The binder covered a mostly helical surface on an SCP2 sterol-binding domain-containing protein from Glycomycetaceae. Leucines and other nonpolar side chains formed a patch there, bordered by lysines and an arginine.

Target sequence: MATVAECRQILEKMVGSADSKVEKYEGLKDFKRSLVCDITDLGVSFRGVIDDGRFSNLDEGDDPDAEVRMSIASDDLVKVKKKELSPAKALLTGKVKIKASVKDLNRLRKALKVD

The starting design was an 85-residue minibinder: ESKKELAKELDELLEEQFELVEKAEGSSSVPDSIIEAARANLRKQSIRWLLAFPSDGDDDDPSDEEIERLIKQVRKSLEELKKAL

Predicted structure:
């Protein structure tokens, strides 16, 4: 079981890494969505906003109206950071759950489809 | 090389499924249960696409067999939806 502070640090690094790639994903222009990541075993949530493909406003707390919601246990989040658990395997085994509208998922798929 | 072709095939199937689900939602002739099953499948496979593709080539990336199973699931959902339309 990781701490809330460890989970925040991991999420901050993932956001920073995604921002360094945002200029490659022109299809995310004008894409603004609220996000929540629930850390299920700790009973805490982190919230933020993606805007033009950039993540901002990472903060602890729930947003019940979040347009995209993810959940993961703290230990699994650590494994993903350490590359001991791939995001694909985490989804296939039920360790990560994502809830978003099918329209948003379709937009993201098209925007992240490169070359 | 084969993963790029499979990923493209899955992408095309997901686009088709999205279009057919929207068409079915605008139709009064398709039972809600079929629409909801297709929407659930579309959400699931779209999320798997986003998490697996594009990938930086991690050792844990889905195998060709896993991607082929995803394609088969989307094709099955498409066939059921087309039968209802």
């Amino acid at each position: 079981m990781a701490t809330v502070a460890e989970c925040r640090q991991i999420l901050e690094k993932m956001v920073g890494s995604a921002d360094s790639k945002v200029e490659k994903y022109e299809g995310l222009k004008d894409f603004k969505r609220s996000l929540v990541c629930d850390i299920t075993d700790l009973g805490v949530s982190f919230r933020g906003v993606i805007d033009d493909g950039r993540f901002s406003n990472l903060d602890e707390g729930d947003d019940p109206d979040a347009e995209v919601r993810m959940s993961i246990a703290s230990d699994d989040l650590v494994k993903v950071k350490k590359k001991e658990l791939s995001p694909a395997k985490a989804l296939l085994t039920g360790k990560v759950k994502i809830k978003a509208s099918v329209k948003d998922l379709n937009r993201l798929r098209k925007a992240l489809k490169v070359d | 090389e084969s993963k790029k072709e499979l990923a493209k095939e899955l992408d095309e199937l997901l686009e088709e499924q999205f279009e057919l689900v929207e068409k079915a939602e605008g139709s009064s002739s398709v039972p809600d249960s079929i629409i909801e099953a297709a929407r659930a499948n579309l959400r699931k496979q779209s999320i798997r696409w986003l998490l697996a593709f594009p990938s930086d080539g991690d050792d844990d990336d889905p195998s060709d067999e896993e991607i082929e199973r995803l394609i088969k699931q989307v094709r099955k959902s498409l066939e059921e939806l087309k039968k209802a339309l």

Its first two helices and the loop after them faced the target. All structures and binding changes described here were computed from modelled interfaces, and none was measured. Each mutant was compared with the parent sequence, meaning the best design up to that point.

## Mutant 1: D11Q

D11, on the binder's first helix, formed salt bridges with the target's R109 and K113 and a backbone hydrogen bond to R109. In silico, D11Q lowered affinity for the target. The mutant could not be placed reliably, so its contacts were unknown. Glutamine lacks aspartate's negative charge, which probably mattered beside these basic residues.

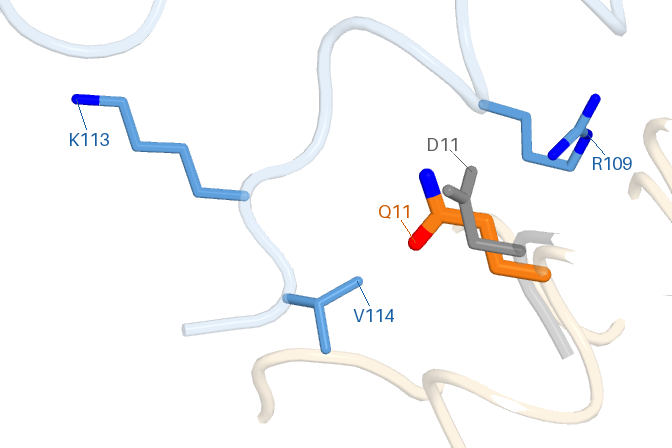
D11Q near the target's R109, K113 and V114, with the old side chain gray, the new one orange and target residues blue. Dashes in these pictures mark polar contacts in a single prediction; the text goes by what most predictions agree on, which may be fewer bonds.

## Mutant 2: D11T, F18Y, L42F

Besides D11, this mutant changed the binder's F18, which lay against the target's V102, K103 and N106 from the first helix, and L42, which met V102 from the second. The combined mutation was predicted to compromise affinity. No dependable binding mode emerged. Losing the charge at position 11 could have sufficed, so neither aromatic replacement could be judged separately.

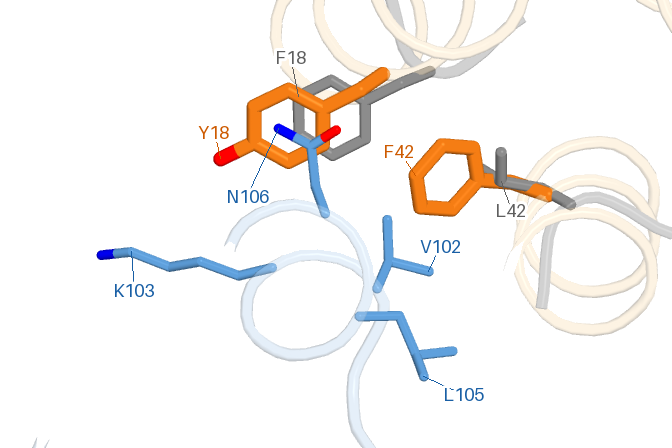
F18Y and L42F beside the target's V102, K103, L105 and N106.

## Mutant 3: L42M, R43V, D60H

The binder's L42 and R43 both touched the target's V102, and R43 also met L105 and hydrogen-bonded to the A100 backbone. D60, in the binder's loop, contacted the target's S86 and paired with K89. Applied to the parent sequence, these replacements were computed to be binding-neutral and were not kept. The binder shifted: M42 still met V102, V43 touched I98 and L105, and H60 hydrogen-bonded to the E84 backbone. The new contacts may have offset those lost.

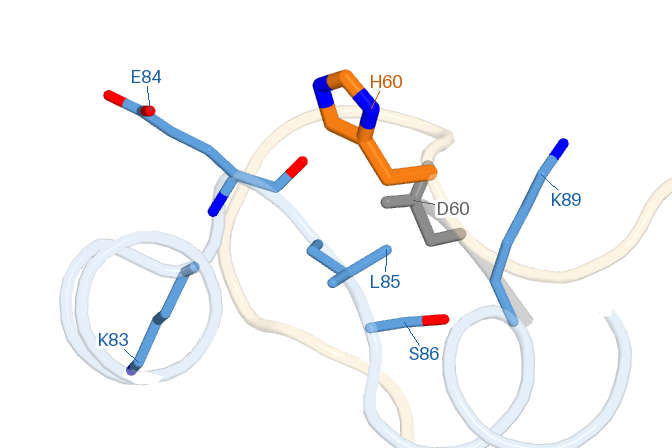
D60H beside the target's stretch from K83 to S86, and K89.

## Mutant 4: P62I

P62, in the binder's loop, rested on the target's A88. With P62I applied, predicted binding was enhanced, and this mutant became the parent sequence. I62 kept A88 and also reached L92, while the binder's W49 gained contact with K113. The branched side chain may have covered more of the nonpolar patch, though removing proline could also have let the loop settle differently.

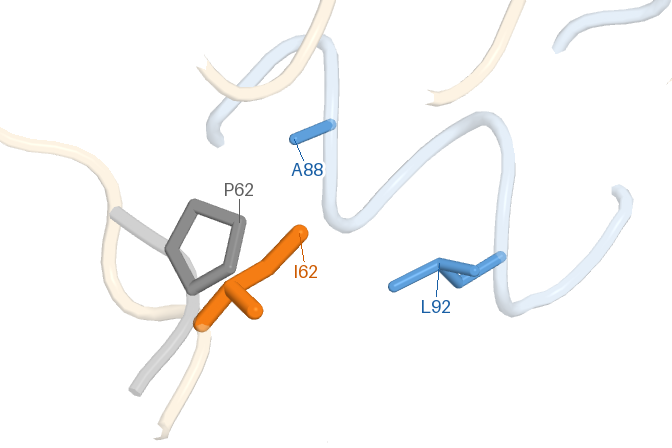
P62I next to the target's A88 and L92.

## Mutant 5: D11N, F18M, D61E

In the new parent sequence, D11 paired with the target's R109 and K113, F18 touched K103 and N106, and the loop residue D61 hydrogen-bonded to S86. With D11N, F18M and D61E, the binder ranked below the parent sequence in predicted binding. Its placement was uncertain. Asparagine preserves aspartate's shape without its charge, so the result fit a need for an acid at position 11, though the other replacements could have contributed.

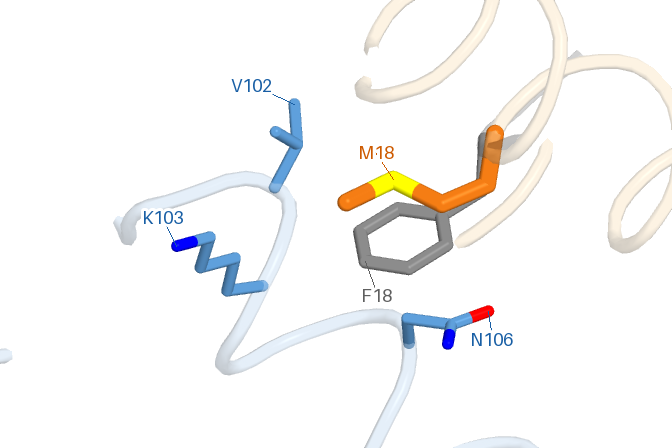
F18M near the target's V102, K103 and N106.

## Mutant 6: R43L, I62Q, E66W

The binder's R43 contacted the target's A100, V102 and L105, I62 covered A88 and L92, and E66, on the third helix, grazed L92. In silico, the three replacements left affinity about the same, and the parent sequence stayed. L43 met I98, while Q62 and W66 found no lasting partner. The binder moved, and new contacts from its first helix to V102, K103 and L105 perhaps compensated.

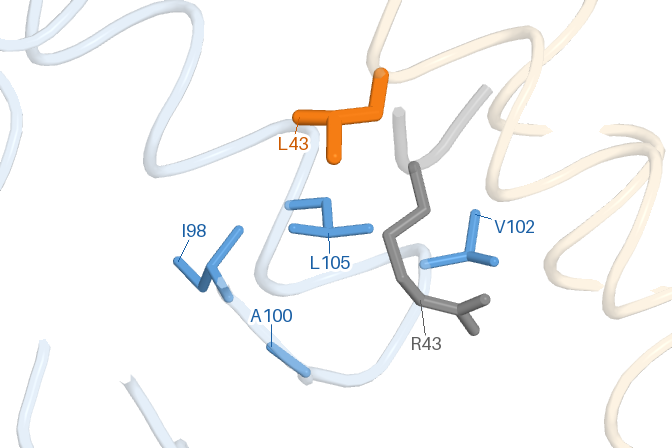
R43L among the target's I98, A100, V102 and L105.

## Mutant 7: E15Q, D56Q, I62W

E15, on the binder's first helix, formed salt bridges with the target's R109 and K110. In the loop, D56 paired with the target's K21, and I62 touched A88 and L92. The triple mutation was predicted to spare affinity and was not adopted. Q15 hydrogen-bonded to N106 and R109, plausibly standing in for the lost ion pairs. Q56 had no persistent contact, and W62 touched only A88.

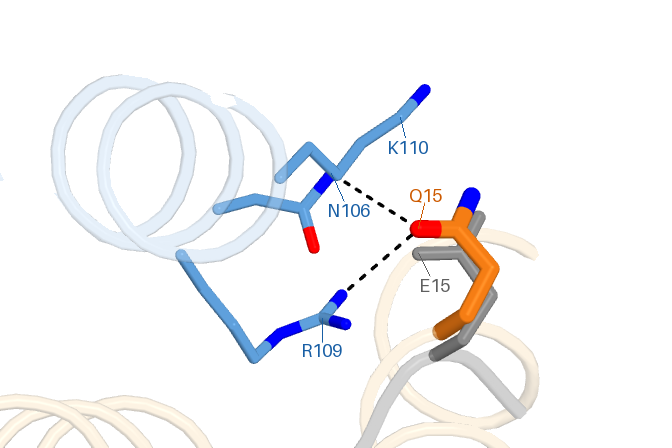
E15Q facing the target's N106, R109 and K110.

## Mutant 8: K44F

K44, on the binder's second helix, had no stable contact with the target. Applied to the parent sequence, K44F was binding-neutral in the model and was set aside. The ring reached the target's L91, but that added contact was apparently too little to matter alone.

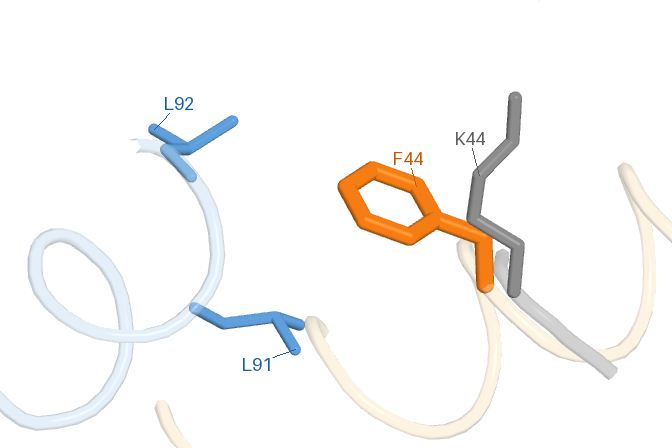
K44F near the target's L91 and L92.

## Mutant 9: W49L

W49, on the binder's second helix, lay against the target's R109 and K113. With W49L applied, binding was expected to be reduced. L49 kept R109 but lost K113, and the binder's R43 lost its hydrogen bond to A100. Tryptophan's broad ring suits the long stems and positive tips of arginine and lysine, and leucine was probably too small to span both.

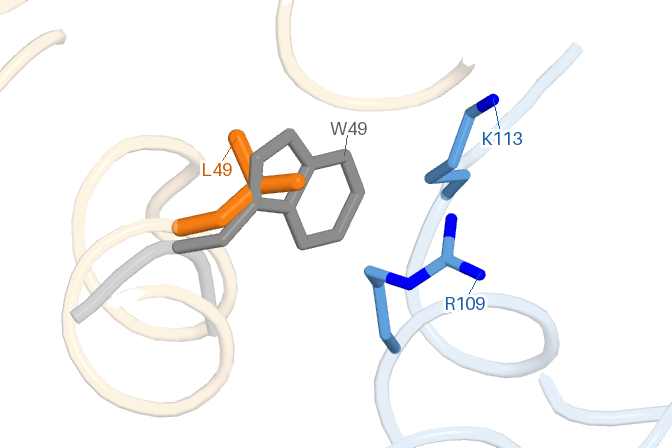
W49L beside the target's R109 and K113.

## Mutant 10: W49D

This replacement put an acid where the binder's W49 met the target's R109 and K113. With W49D, the binder ranked far below the parent sequence in predicted binding. No trustworthy complex was obtained. Although aspartate complemented the nearby charges, the position seemed to need a large surface to lay against those side chains.

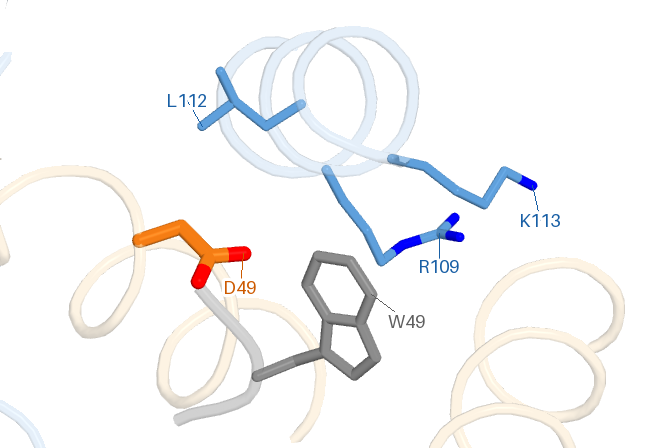
W49D laid onto the earlier design's pose, near the target's R109, L112 and K113.

## Mutant 11: F18H, I47A, D61V

The binder's F18 touched the target's K103 and N106, and D61 hydrogen-bonded to S86. I47, on the second helix, sat against L91, I98 and L105. In silico, these replacements sharply lowered affinity. The model gave no reliable arrangement. Alanine probably left a gap in the nonpolar patch, but the more polar ring at 18 and the loss of hydrogen bonding at 61 were also candidates.

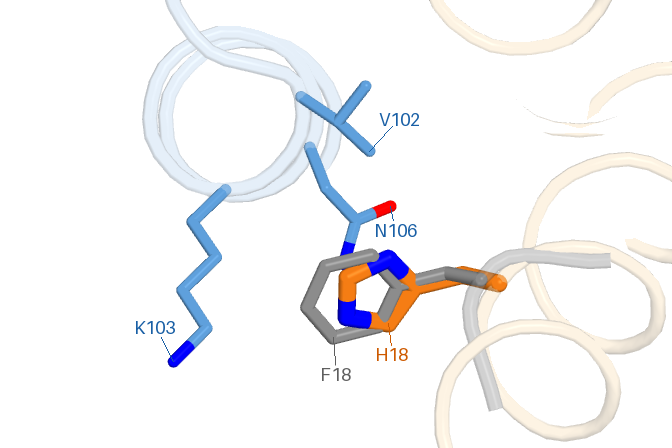
F18H near the target's V102, K103 and N106.

## Mutant 12: L42V, I47G, D61T

Here the binder's L42 met the target's V102, I47 met L91, I98 and L105, and D61 bonded to S86. The combined mutation was predicted to compromise affinity. The binding mode was again unresolved. Glycine removes the side chain and tends to destabilize helices, making I47G a plausible but unisolated cause.

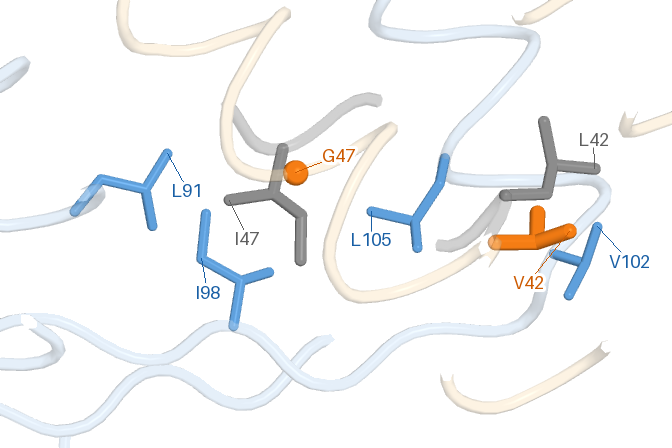
I47G and L42V opposite the target's L91, I98, V102 and L105.

## Mutant 13: E15M, R39E, D61N

The binder's E15 paired with the target's R109 and K110, R39 on the second helix brushed V102, and D61 bonded to S86. Applied to the parent sequence, the replacements strongly disfavored modelled binding. The mutant had no well-defined position on the target. Methionine could not offer the polar contacts that glutamate or glutamine had made at 15, although the charge changes at 39 and 61 may also have counted.

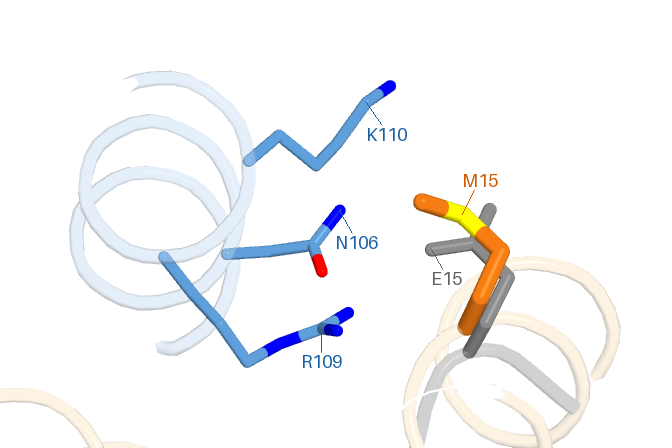
E15M near the target's N106, R109 and K110.

## Mutant 14: E15S, I47A, W49L

This mutant shortened three binder side chains: E15 by the target's R109 and K110, I47 on the nonpolar patch, and W49 against R109 and K113. With these applied, predicted binding was greatly reduced. No credible complex resulted. W49L alone had cost less, suggesting that E15S, I47A or both added to the loss.

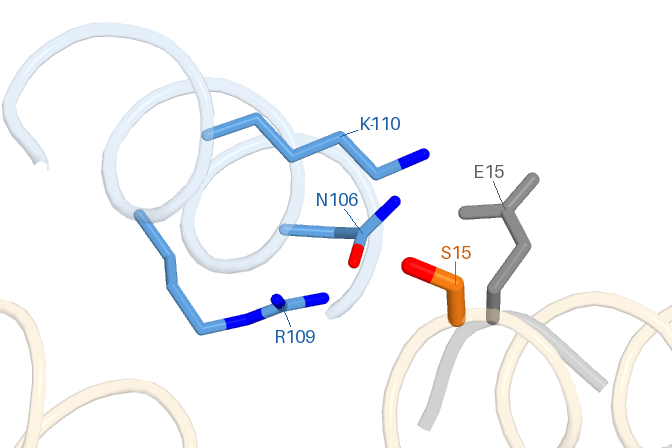
E15S near the target's N106, R109 and K110.

## Mutant 15: E22Q, L50I, F53D

The binder's E22, on the first helix, only skimmed the target's K103. L50, on the second, touched L108 and R109, and F53, in the loop, had no consistent partner. With E22Q, L50I and F53D, the binder ranked above the parent sequence in predicted binding and replaced it. I50 added L105, D53 lightly approached K113, and Q22 made no lasting contact. Fuller nonpolar packing and an extra acid near the basic rim may both have helped, but neither was tested alone.

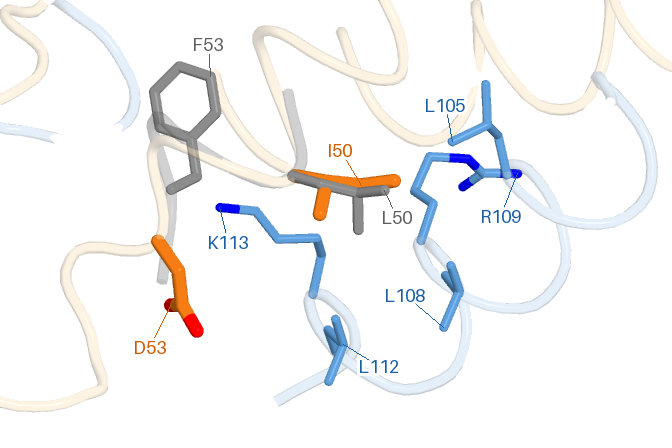
L50I and F53D beside the target's L105, L108, R109, L112 and K113.

## Mutant 16: L42F, K44F, R48F

On the binder's second helix, L42 touched the target's V102, K44 had no regular contact, and R48 lay on L91. In silico, the three phenylalanines greatly raised affinity, and all were kept. F42 met V102 and N106, F44 covered L91 and L92, and F48 covered A88 and L92. The binder's W49 and I50 also reached L112. The rings probably buried more nonpolar surface while removing positive charges near a basic target. K44F alone had been neutral on an earlier parent sequence, so the gain likely depended on its companions or the intervening changes.

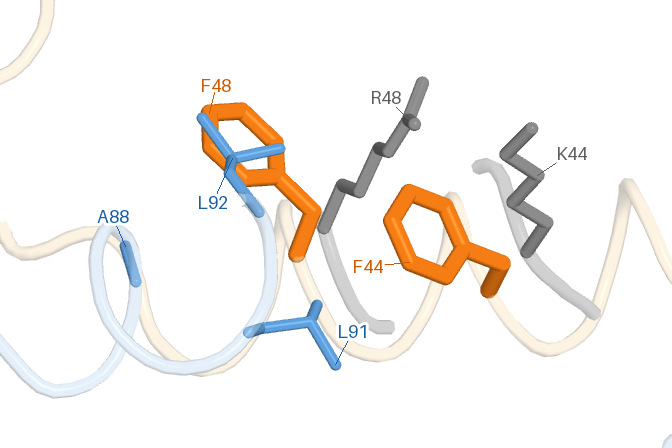
R48F and K44F against the target's A88, L91 and L92.

## What the predictions favored

Mutant 16 was the best design overall, with a confidently modelled interface and predicted binding far above the start. It carried E22Q, L42F, K44F, R48F, L50I, F53D and P62I.

Final sequence: ESKKELAKELDELLEEQFELVQKAEGSSSVPDSIIEAARANFRFQSIFWILADPSDGDDDDISDEEIERLIKQVRKSLEELKKAL

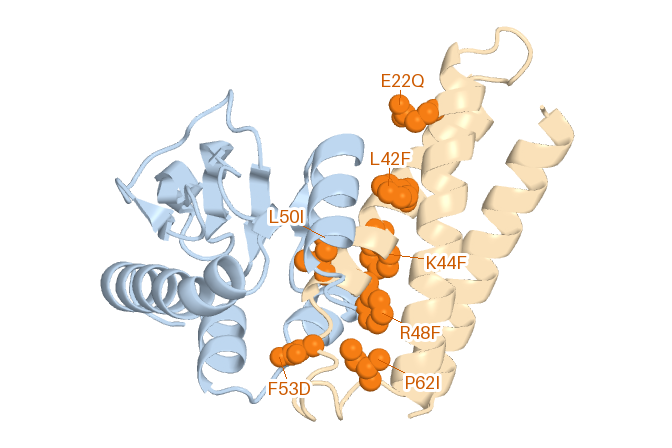
The final complex, with the target pale blue, the binder pale orange and side chains that differ from the start as orange spheres.

The predictions favored broad nonpolar coverage of the target's A88, L91, L92, I98, V102, L105 and L108. The binder supplied it with phenylalanines at 42, 44 and 48 and branched side chains at 47, 50 and 51. Isoleucine at 62 helped on its own, although other residues were tolerated there in combinations.

At the basic rim around the target's R109, K110 and K113, the predictions favored aspartate at binder position 11, tryptophan at 49, and a long polar side chain such as glutamate or glutamine at 15. The binder's F18, against V102, K103 and N106, and D61, bonded to S86, also looked worth keeping: every mutant that changed either fared worse, though always with other replacements present.

The clearest changes to avoid were neutralizing D11 and shrinking W49, even to an acid. Cutting I47 back to alanine or glycine was also disfavored, on the weaker evidence of combined mutants.